Our target is an HPF/RaiA family ribosome-associated protein from Thermomonosporaceae, with this sequence: MPGTVPEQFDIQVTATTDVAQDDVRRAHEIVTRVLAHAPRPVLHVSVTLSVHHDPAVPRPNLVSLRVDLNGVPVNAHAAAASMQEAIGLAGTRLRARMESSVQRRDTFRKTPRHAGTTGKGDRR

We began with a minibinder of 64 residues: SNFYDGFEDVMHDPKSGIFILINEERGMALIPNPDGTSKVVFIKDLTPEERELFDRLYEEDILQ

Backbone model:
Amino acid sequence: MPGTVPEQFDIQVTATTDVAQDDVRRAHEIVTRVLAHAPRPVLHVSVTLSVHHDPAVPRPNLVSLRVDLNGVPVNAHAAAASMQEAIGLAGTRLRARMESSVQRRDTFRKTPRHAGTTGKGDRR
Amino acid sequence: SNFYDGFEDVMHDPKSGIFILINEERGMALIPNPDGTSKVVFIKDLTPEERELFDRLYEEDILQ
Repeated sequence: MPGTVPEQFDIQVTATTDVAQDDVRRAHEIVTRVLAHAPRPVLHVSVTLSVHHDPAVPRPNLVSLRVDLNGVPVNAHAAAASMQEAIGLAGTRLRARMESSVQRRDTFRKTPRHAGTTGKGDRR
Repeated sequence: SNFYDGFEDVMHDPKSGIFILINEERGMALIPNPDGTSKVVFIKDLTPEERELFDRLYEEDILQ
């Protein structure tokens, strides 16, 4: 059992019974690939694959990716006409949102404060 | 093209496993019923329980 760094991702995959095992493996692979470039330690990953059963819904394949980047949640979800497409879209969104998190150094430690009085921004 | 076109934003509640889809243009949400069917409702007409869940997930998943 590795007692080392958390770079081995703690990934929980949940899939309904009508999700193919190839799609489960593909989702795990894509998430692992995206997270290999994560800018912070990945503490937990939750992957959910589900199929919406209403036949009128044109994009019934649902993917949720929830990532704990060292205490900061980064979530990316998708719906698509095929599970393969939904997995790909969710992975692309996850990568983009992780890249955005790099631009927010130390922001997860700050409580957002509404300035409220925006007319005073010209001095200090 | 389908009357479900425009339901592009996706929210997910990890505790219940529910997915909610949003049509921002029409102000509608697609929400699963307990019996496995779905309903399309106006977001303004959500019940208090649905509103609480919707607002929390919207903050976490859409406004992130």

The site lay across the target's beta strands, taking in T48, S50, L62 to S64, R66 and much of the stretch from P73 to A79. It was bordered by a target loop, from H52 to R59, and by R97 on a target helix. All the structures and outcomes you will meet here were predicted by a model, and none was measured in an experiment.

At the start, the binder's first strand laid V10 against target H77, A78 and A79, and H12 against target S64, R66 and H77. Binder F19 covered the patch around target L62, while binder N2 and Y4 rested on the loop. From the binder's helix, D61 reached target R66, N75 and H77. Each round began from the best design so far, and its changes were kept only if they came out ahead.

Round one tried G36S, in the binder's fourth strand, and it came out about level in the prediction. Glycine had only grazed target H53, and serine grazed both H53 and D54. The added hydroxyl found no steady partner, and glycine stayed.

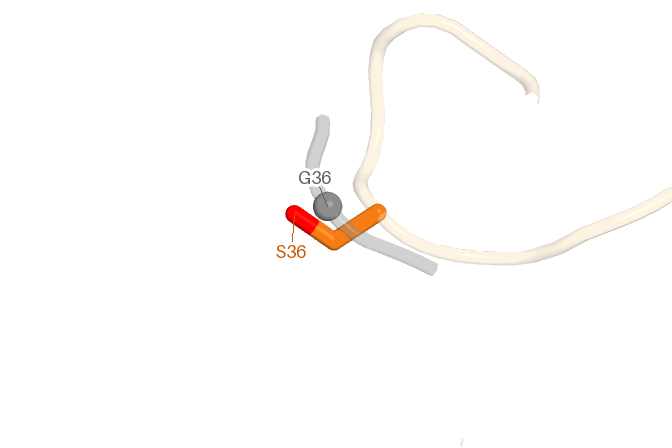
G36S, with no target residue near enough to draw; in close-ups the old side chain is gray, the new one orange and target residues blue. Here and below, any dashes link polar atoms that lie close in one sampled model; the text counts only contacts that most of the models share.

In round two, D61Q in the binder's helix fell far behind in the prediction. The aspartate had formed a salt bridge with target R66, hydrogen-bonded to N75 and H77, and leaned on H77, while also making a backbone hydrogen bond with target R97. Glutamine is neutral and one carbon longer. With it, the binder could not be placed reliably, so we cannot say which difference mattered.

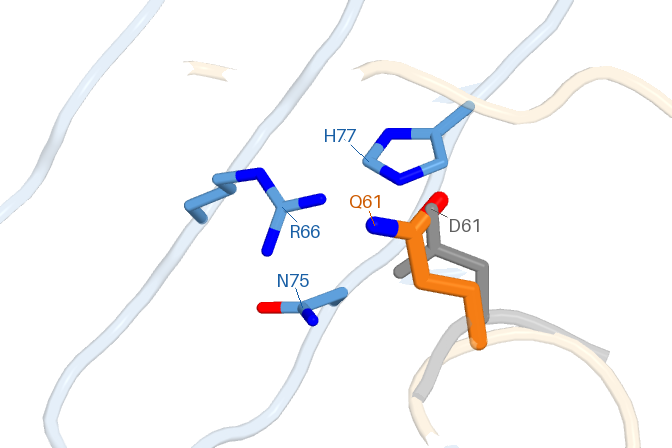
D61Q, laid onto the earlier design's pose, with target R66, N75 and H77.

Round three combined H12F and F19W, on the binder's first and second strands, and outperformed the starting design in silico. Histidine 12 had hydrogen-bonded to target S64 and R66, whereas phenylalanine lay against T48 and S64. At binder position 19, tryptophan covered the same target residues as its predecessor: T48, S50, L62, V63 and S64.

That patch is made of small polar and aliphatic residues, so larger rings may have covered it more snugly. We cannot divide the credit between the two changes, and both were carried forward.

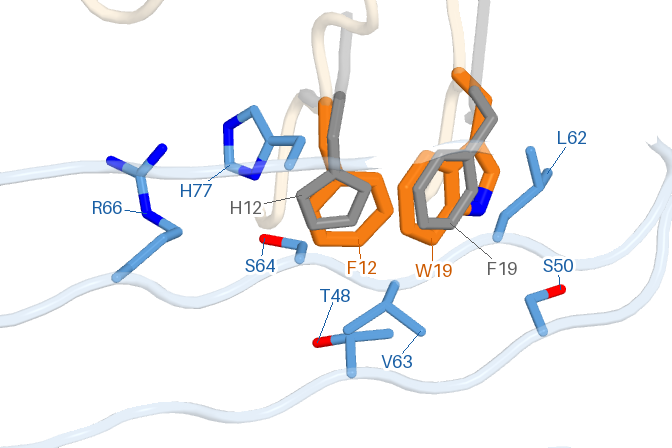
H12F and F19W with target T48, S50, L62, V63, S64, R66 and H77.

Round four brought E24D and D55S, which made no appreciable difference in silico. Binder position 24, in a loop, had no lasting contact with either acid in place. In the helix, D55 had brushed target T117, and serine gave up even that. Little was at stake at the interface, and neither change was kept.

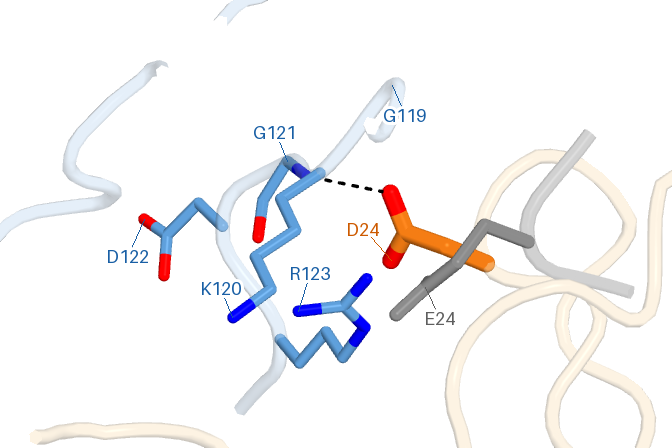
E24D with target residues G119 to R123.

With E24K and D61Q together, round five underperformed the best design so far by a wide margin. Lysine 24, like the glutamate before it, had no steady partner. Glutamine 61 kept a hydrogen bond to target H77 but none of the aspartate's other contacts. The binder shifted, and its N2 came away from target P58. Round two makes glutamine the likelier cause, though the charge reversal was never tested alone.

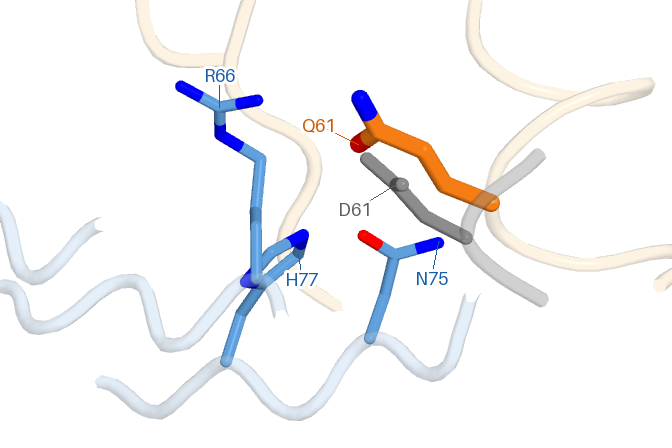
D61Q beside target R66, N75 and H77.

Round six made a single change in the binder's first strand, V10T, and came out far behind in the prediction. Valine had nestled against target H77, A78 and A79, but threonine held only H77. The pose moved, and binder N2 again lost target P58.

Notice how small this change was. Threonine has nearly the shape of valine, with a hydroxyl in place of a methyl. A reasonable inference is that this alanine-lined spot offered the hydroxyl nothing to replace the water it would have to shed.

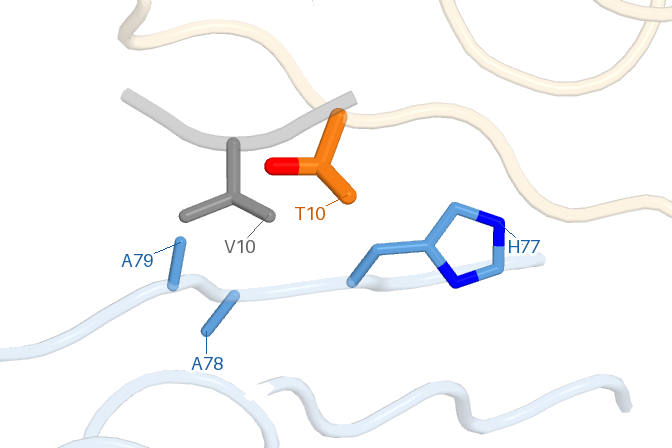
V10T against target H77, A78 and A79.

Next, in round seven, came D5G and E8G, and the pair underperformed heavily in silico. Binder E8, on the first strand, had formed a salt bridge with target R59, whereas glycine merely skimmed R59 and R93. In the preceding binder loop, position 5 went from a faint touch on target R59 to a backbone hydrogen bond with it. The binder shifted, and its N2 left target P58. Both the missing charge pair and the floppier backbone that glycines bring could have contributed.

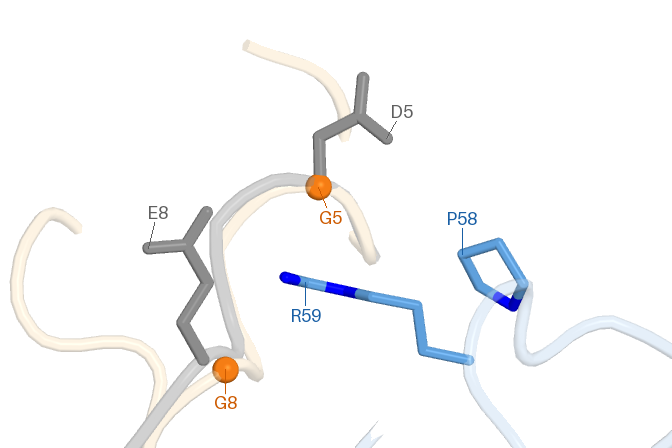
D5G and E8G near target P58 and R59.

Round eight paired V10S with P14V and finished far behind in the prediction. Binder V10 had sat on target H77, A78 and A79, and P14, in the loop after that strand, on target R66. The variant gave no dependable pose from which to read new contacts. A small polar serine at position 10 would fit the lesson of threonine, but losing proline's rigid ring may also have mattered.

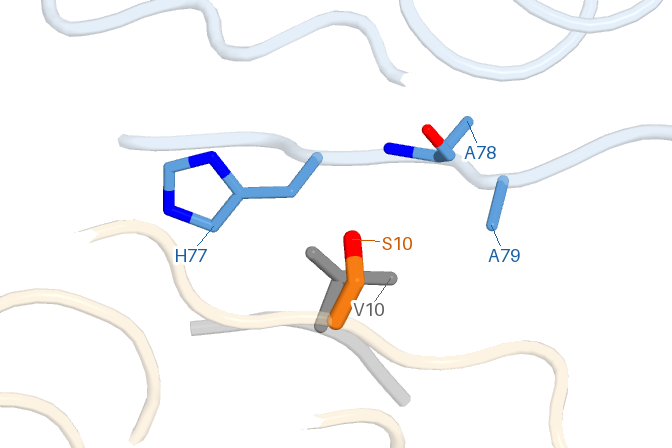
V10S with target H77, A78 and A79.

In round nine, L63F, near the end of the binder's helix, underperformed in silico. Leucine had no steady contact in that design, while phenylalanine settled against target K110, T111 and P112. Elsewhere, binder F12 gained packing against target H77, and binder N2 lost P58. So a design could add contacts and still fall behind, and the contacts do not clearly explain why.

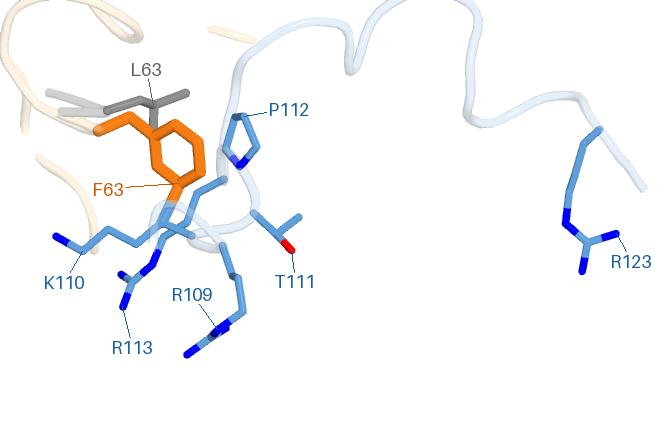
L63F with target R109 to R113 and R123.

Round ten tried D61Q alone again, now with F12 and W19 in the binder, and it came out behind in the prediction. Glutamine lay against target N75 and hydrogen-bonded to H77, but the links to R66 and R97 were gone. The pose shifted, and binder I43 met target H114. The setback was smaller than in round two, yet it again suggested that a long, flexible amide sat poorly here.

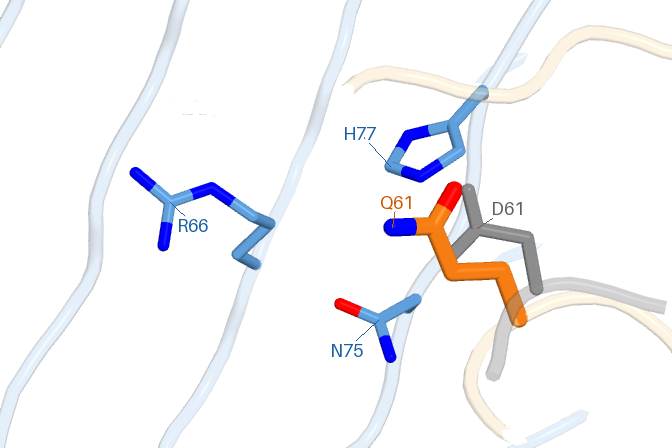
D61Q among target R66, N75 and H77.

Two changes in the binder's helix, R51K and F54M, put round eleven far behind in the prediction. Arginine 51 had only grazed target T118, lysine made no steady contact, and neither residue at position 54 engaged the target. Even so, the binder moved, and its D61 stopped packing against target H77. Perhaps these residues helped position the helix from within the binder, since their direct contacts cannot account for the loss.

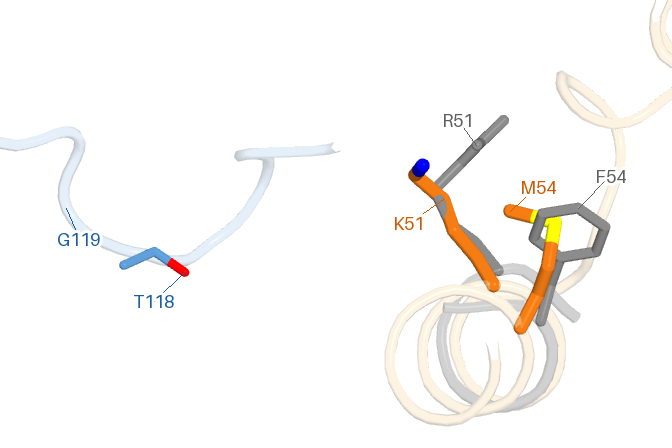
R51K and F54M with target T118 and G119.

Round twelve tried D61V, which outperformed the best design so far in silico. Valine gave up the salt bridge to target R66 and the hydrogen bonds to N75 and H77. It kept the packing against H77 and the backbone hydrogen bond with R97. Meanwhile, binder F12 gained a backbone hydrogen bond with target H77, and binder Q64 bonded to the backbone of target P73.

So the negative charge was dispensable. A compact, nonpolar side chain may rest against the histidine ring without the cost of stripping water from a polar group. Aspartate perhaps repaid part of that cost through its polar contacts, while glutamine repaid less. V61 was carried forward.

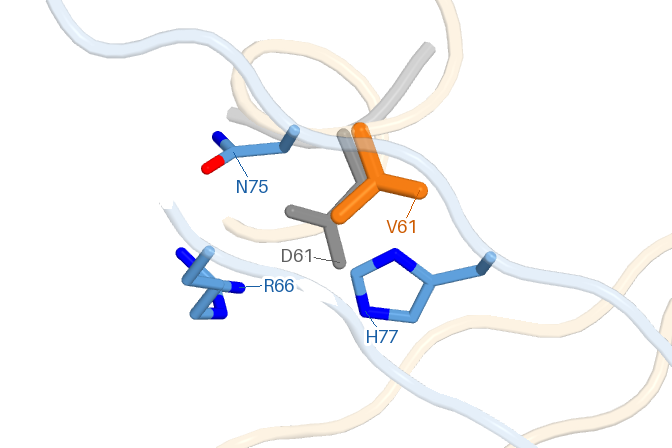
D61V beside target R66, N75 and H77.

Round thirteen combined N2Y with V61Q and underperformed by a large margin in silico. Binder N2 had by then been only brushing target A56 and P58, and tyrosine found no steady hold. Glutamine 61 traded valine's contacts for a hydrogen bond to target H77. As the pose shifted, binder Y4 lost its hydrogen bond to target D54, and binder F12 lost its backbone bonds with target R66 and H77. This matched the earlier glutamine results, although tyrosine may share the blame.

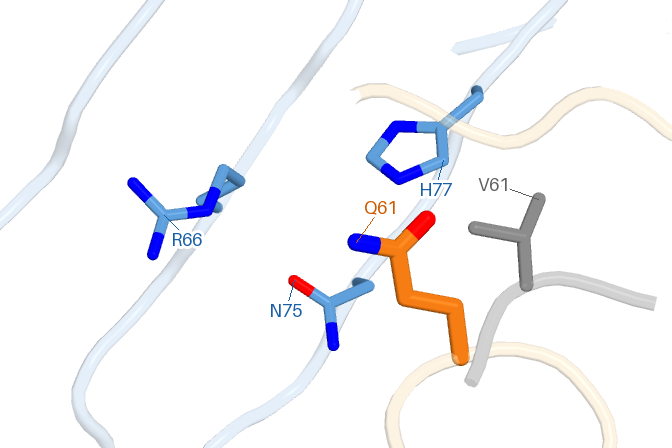
V61Q with target R66, N75 and H77.

L63N, in round fourteen, landed far behind in the prediction. In the design carrying V61, binder L63 had been resting on target P112 and R113. Asparagine instead made a backbone hydrogen bond with target R104. Binder F12 and E60 lost their backbone bonds with target H77 and N75, respectively, and V61 lost its packing against H77. Asparagine is polar and a poorer helix former than leucine, so it may have unsettled this end of the helix.

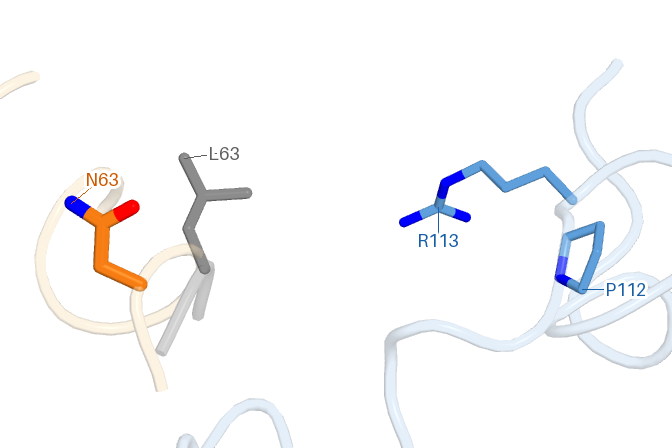
L63N near target P112 and R113.

Round fifteen changed the binder's opening loop with Y4V, and it underperformed in silico. Tyrosine had stretched along target A56, V57 and P58 and hydrogen-bonded to D54. Valine made only a glancing contact with target R59. It was probably too short to span that loop, and it had no hydroxyl to offer.

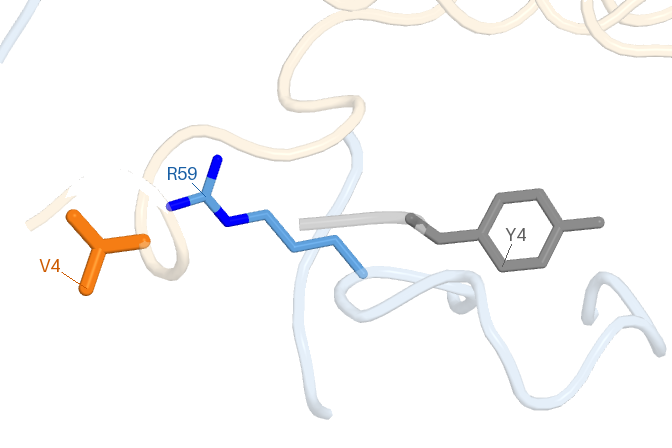
Y4V with target R59, the old binder laid onto the new pose.

In round sixteen, V10I and P14D together trailed far behind in the prediction. Binder V10 had fitted against target H77, A78 and A79, and P14 against target R66, but the variant could not be positioned with any certainty. Isoleucine may have crowded a shallow spot, or aspartate may have loosened a turn that proline had held. The pairing leaves both possibilities open.

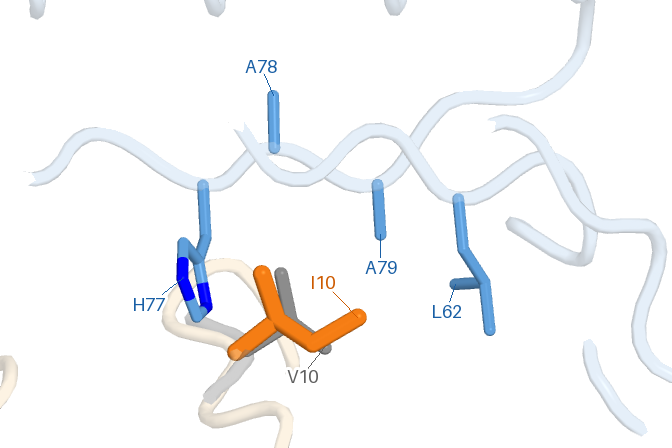
V10I with target L62, H77, A78 and A79.

Round seventeen tried P32L, in the binder's third strand, and came out ahead in the prediction. Proline had made no lasting contact, whereas leucine reached target H52 and L62. New backbone hydrogen bonds joined binder F7 to target R59 and binder G36 to target H52. Binder S38 gained a hydrogen bond to target D54 as Y4 lost its own, and binder W19 let go of target T48.

Leucine plausibly extended the nonpolar cover over target L62. It also restored the backbone NH that proline lacks, which may have suited the strand. The change was kept.

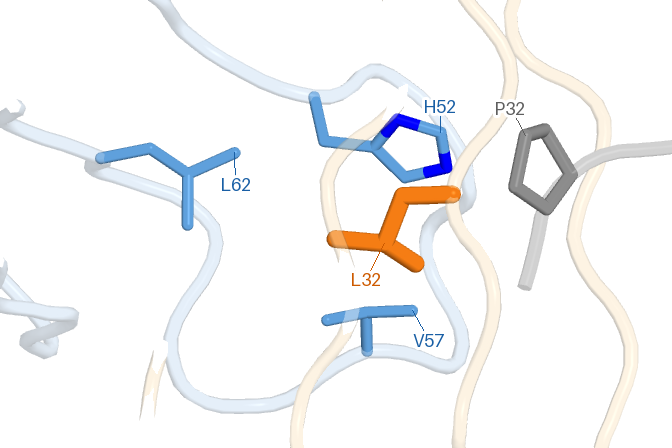
P32L with target H52, V57 and L62, the old binder laid onto the new pose.

The best design overall therefore carried H12F, F19W, P32L and D61V. It came out far ahead of the start in the prediction, with a confidently modelled interface.

Here is its sequence: SNFYDGFEDVMFDPKSGIWILINEERGMALILNPDGTSKVVFIKDLTPEERELFDRLYEEVILQ

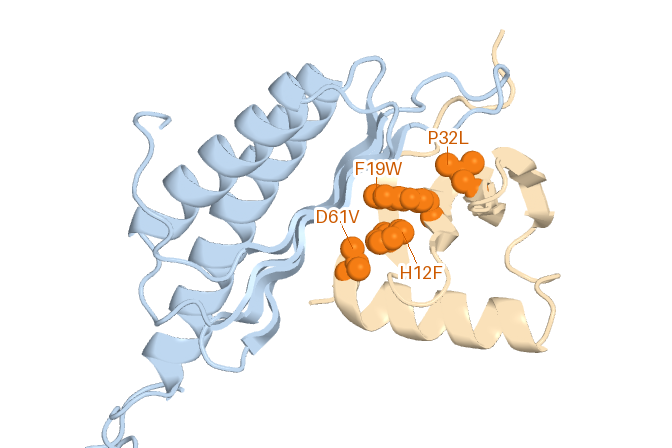
The whole final complex, with the target pale blue, the binder pale orange and the side chains that differ from the start as orange spheres.

So what does this target want from a binder? The predictions favored nonpolar side chains across its strands. That meant aromatic rings at binder positions 12 and 19, tested only as a pair, around target S64, and leucine at 32 against target H52 and L62. It also meant compact valines at binder positions 10 and 61, both touching target H77.

Around that center, the predictions favored tyrosine over valine at binder position 4, along the target loop, where binder F7, G36 and S38 added hydrogen bonds. In the final model, binder P14 rested on target R66, binder E60 formed a salt bridge with that same arginine, and binder Q64 lay against target V74 and N75.

They argued against polar residues at binder position 10, glutamine at 61, and phenylalanine or asparagine in place of L63. With less certainty, because the changes came in pairs, they also discouraged glycines at 5 and 8, replacing P14, and altering R51 and F54 in the binder's helix, even though those two scarcely met the target.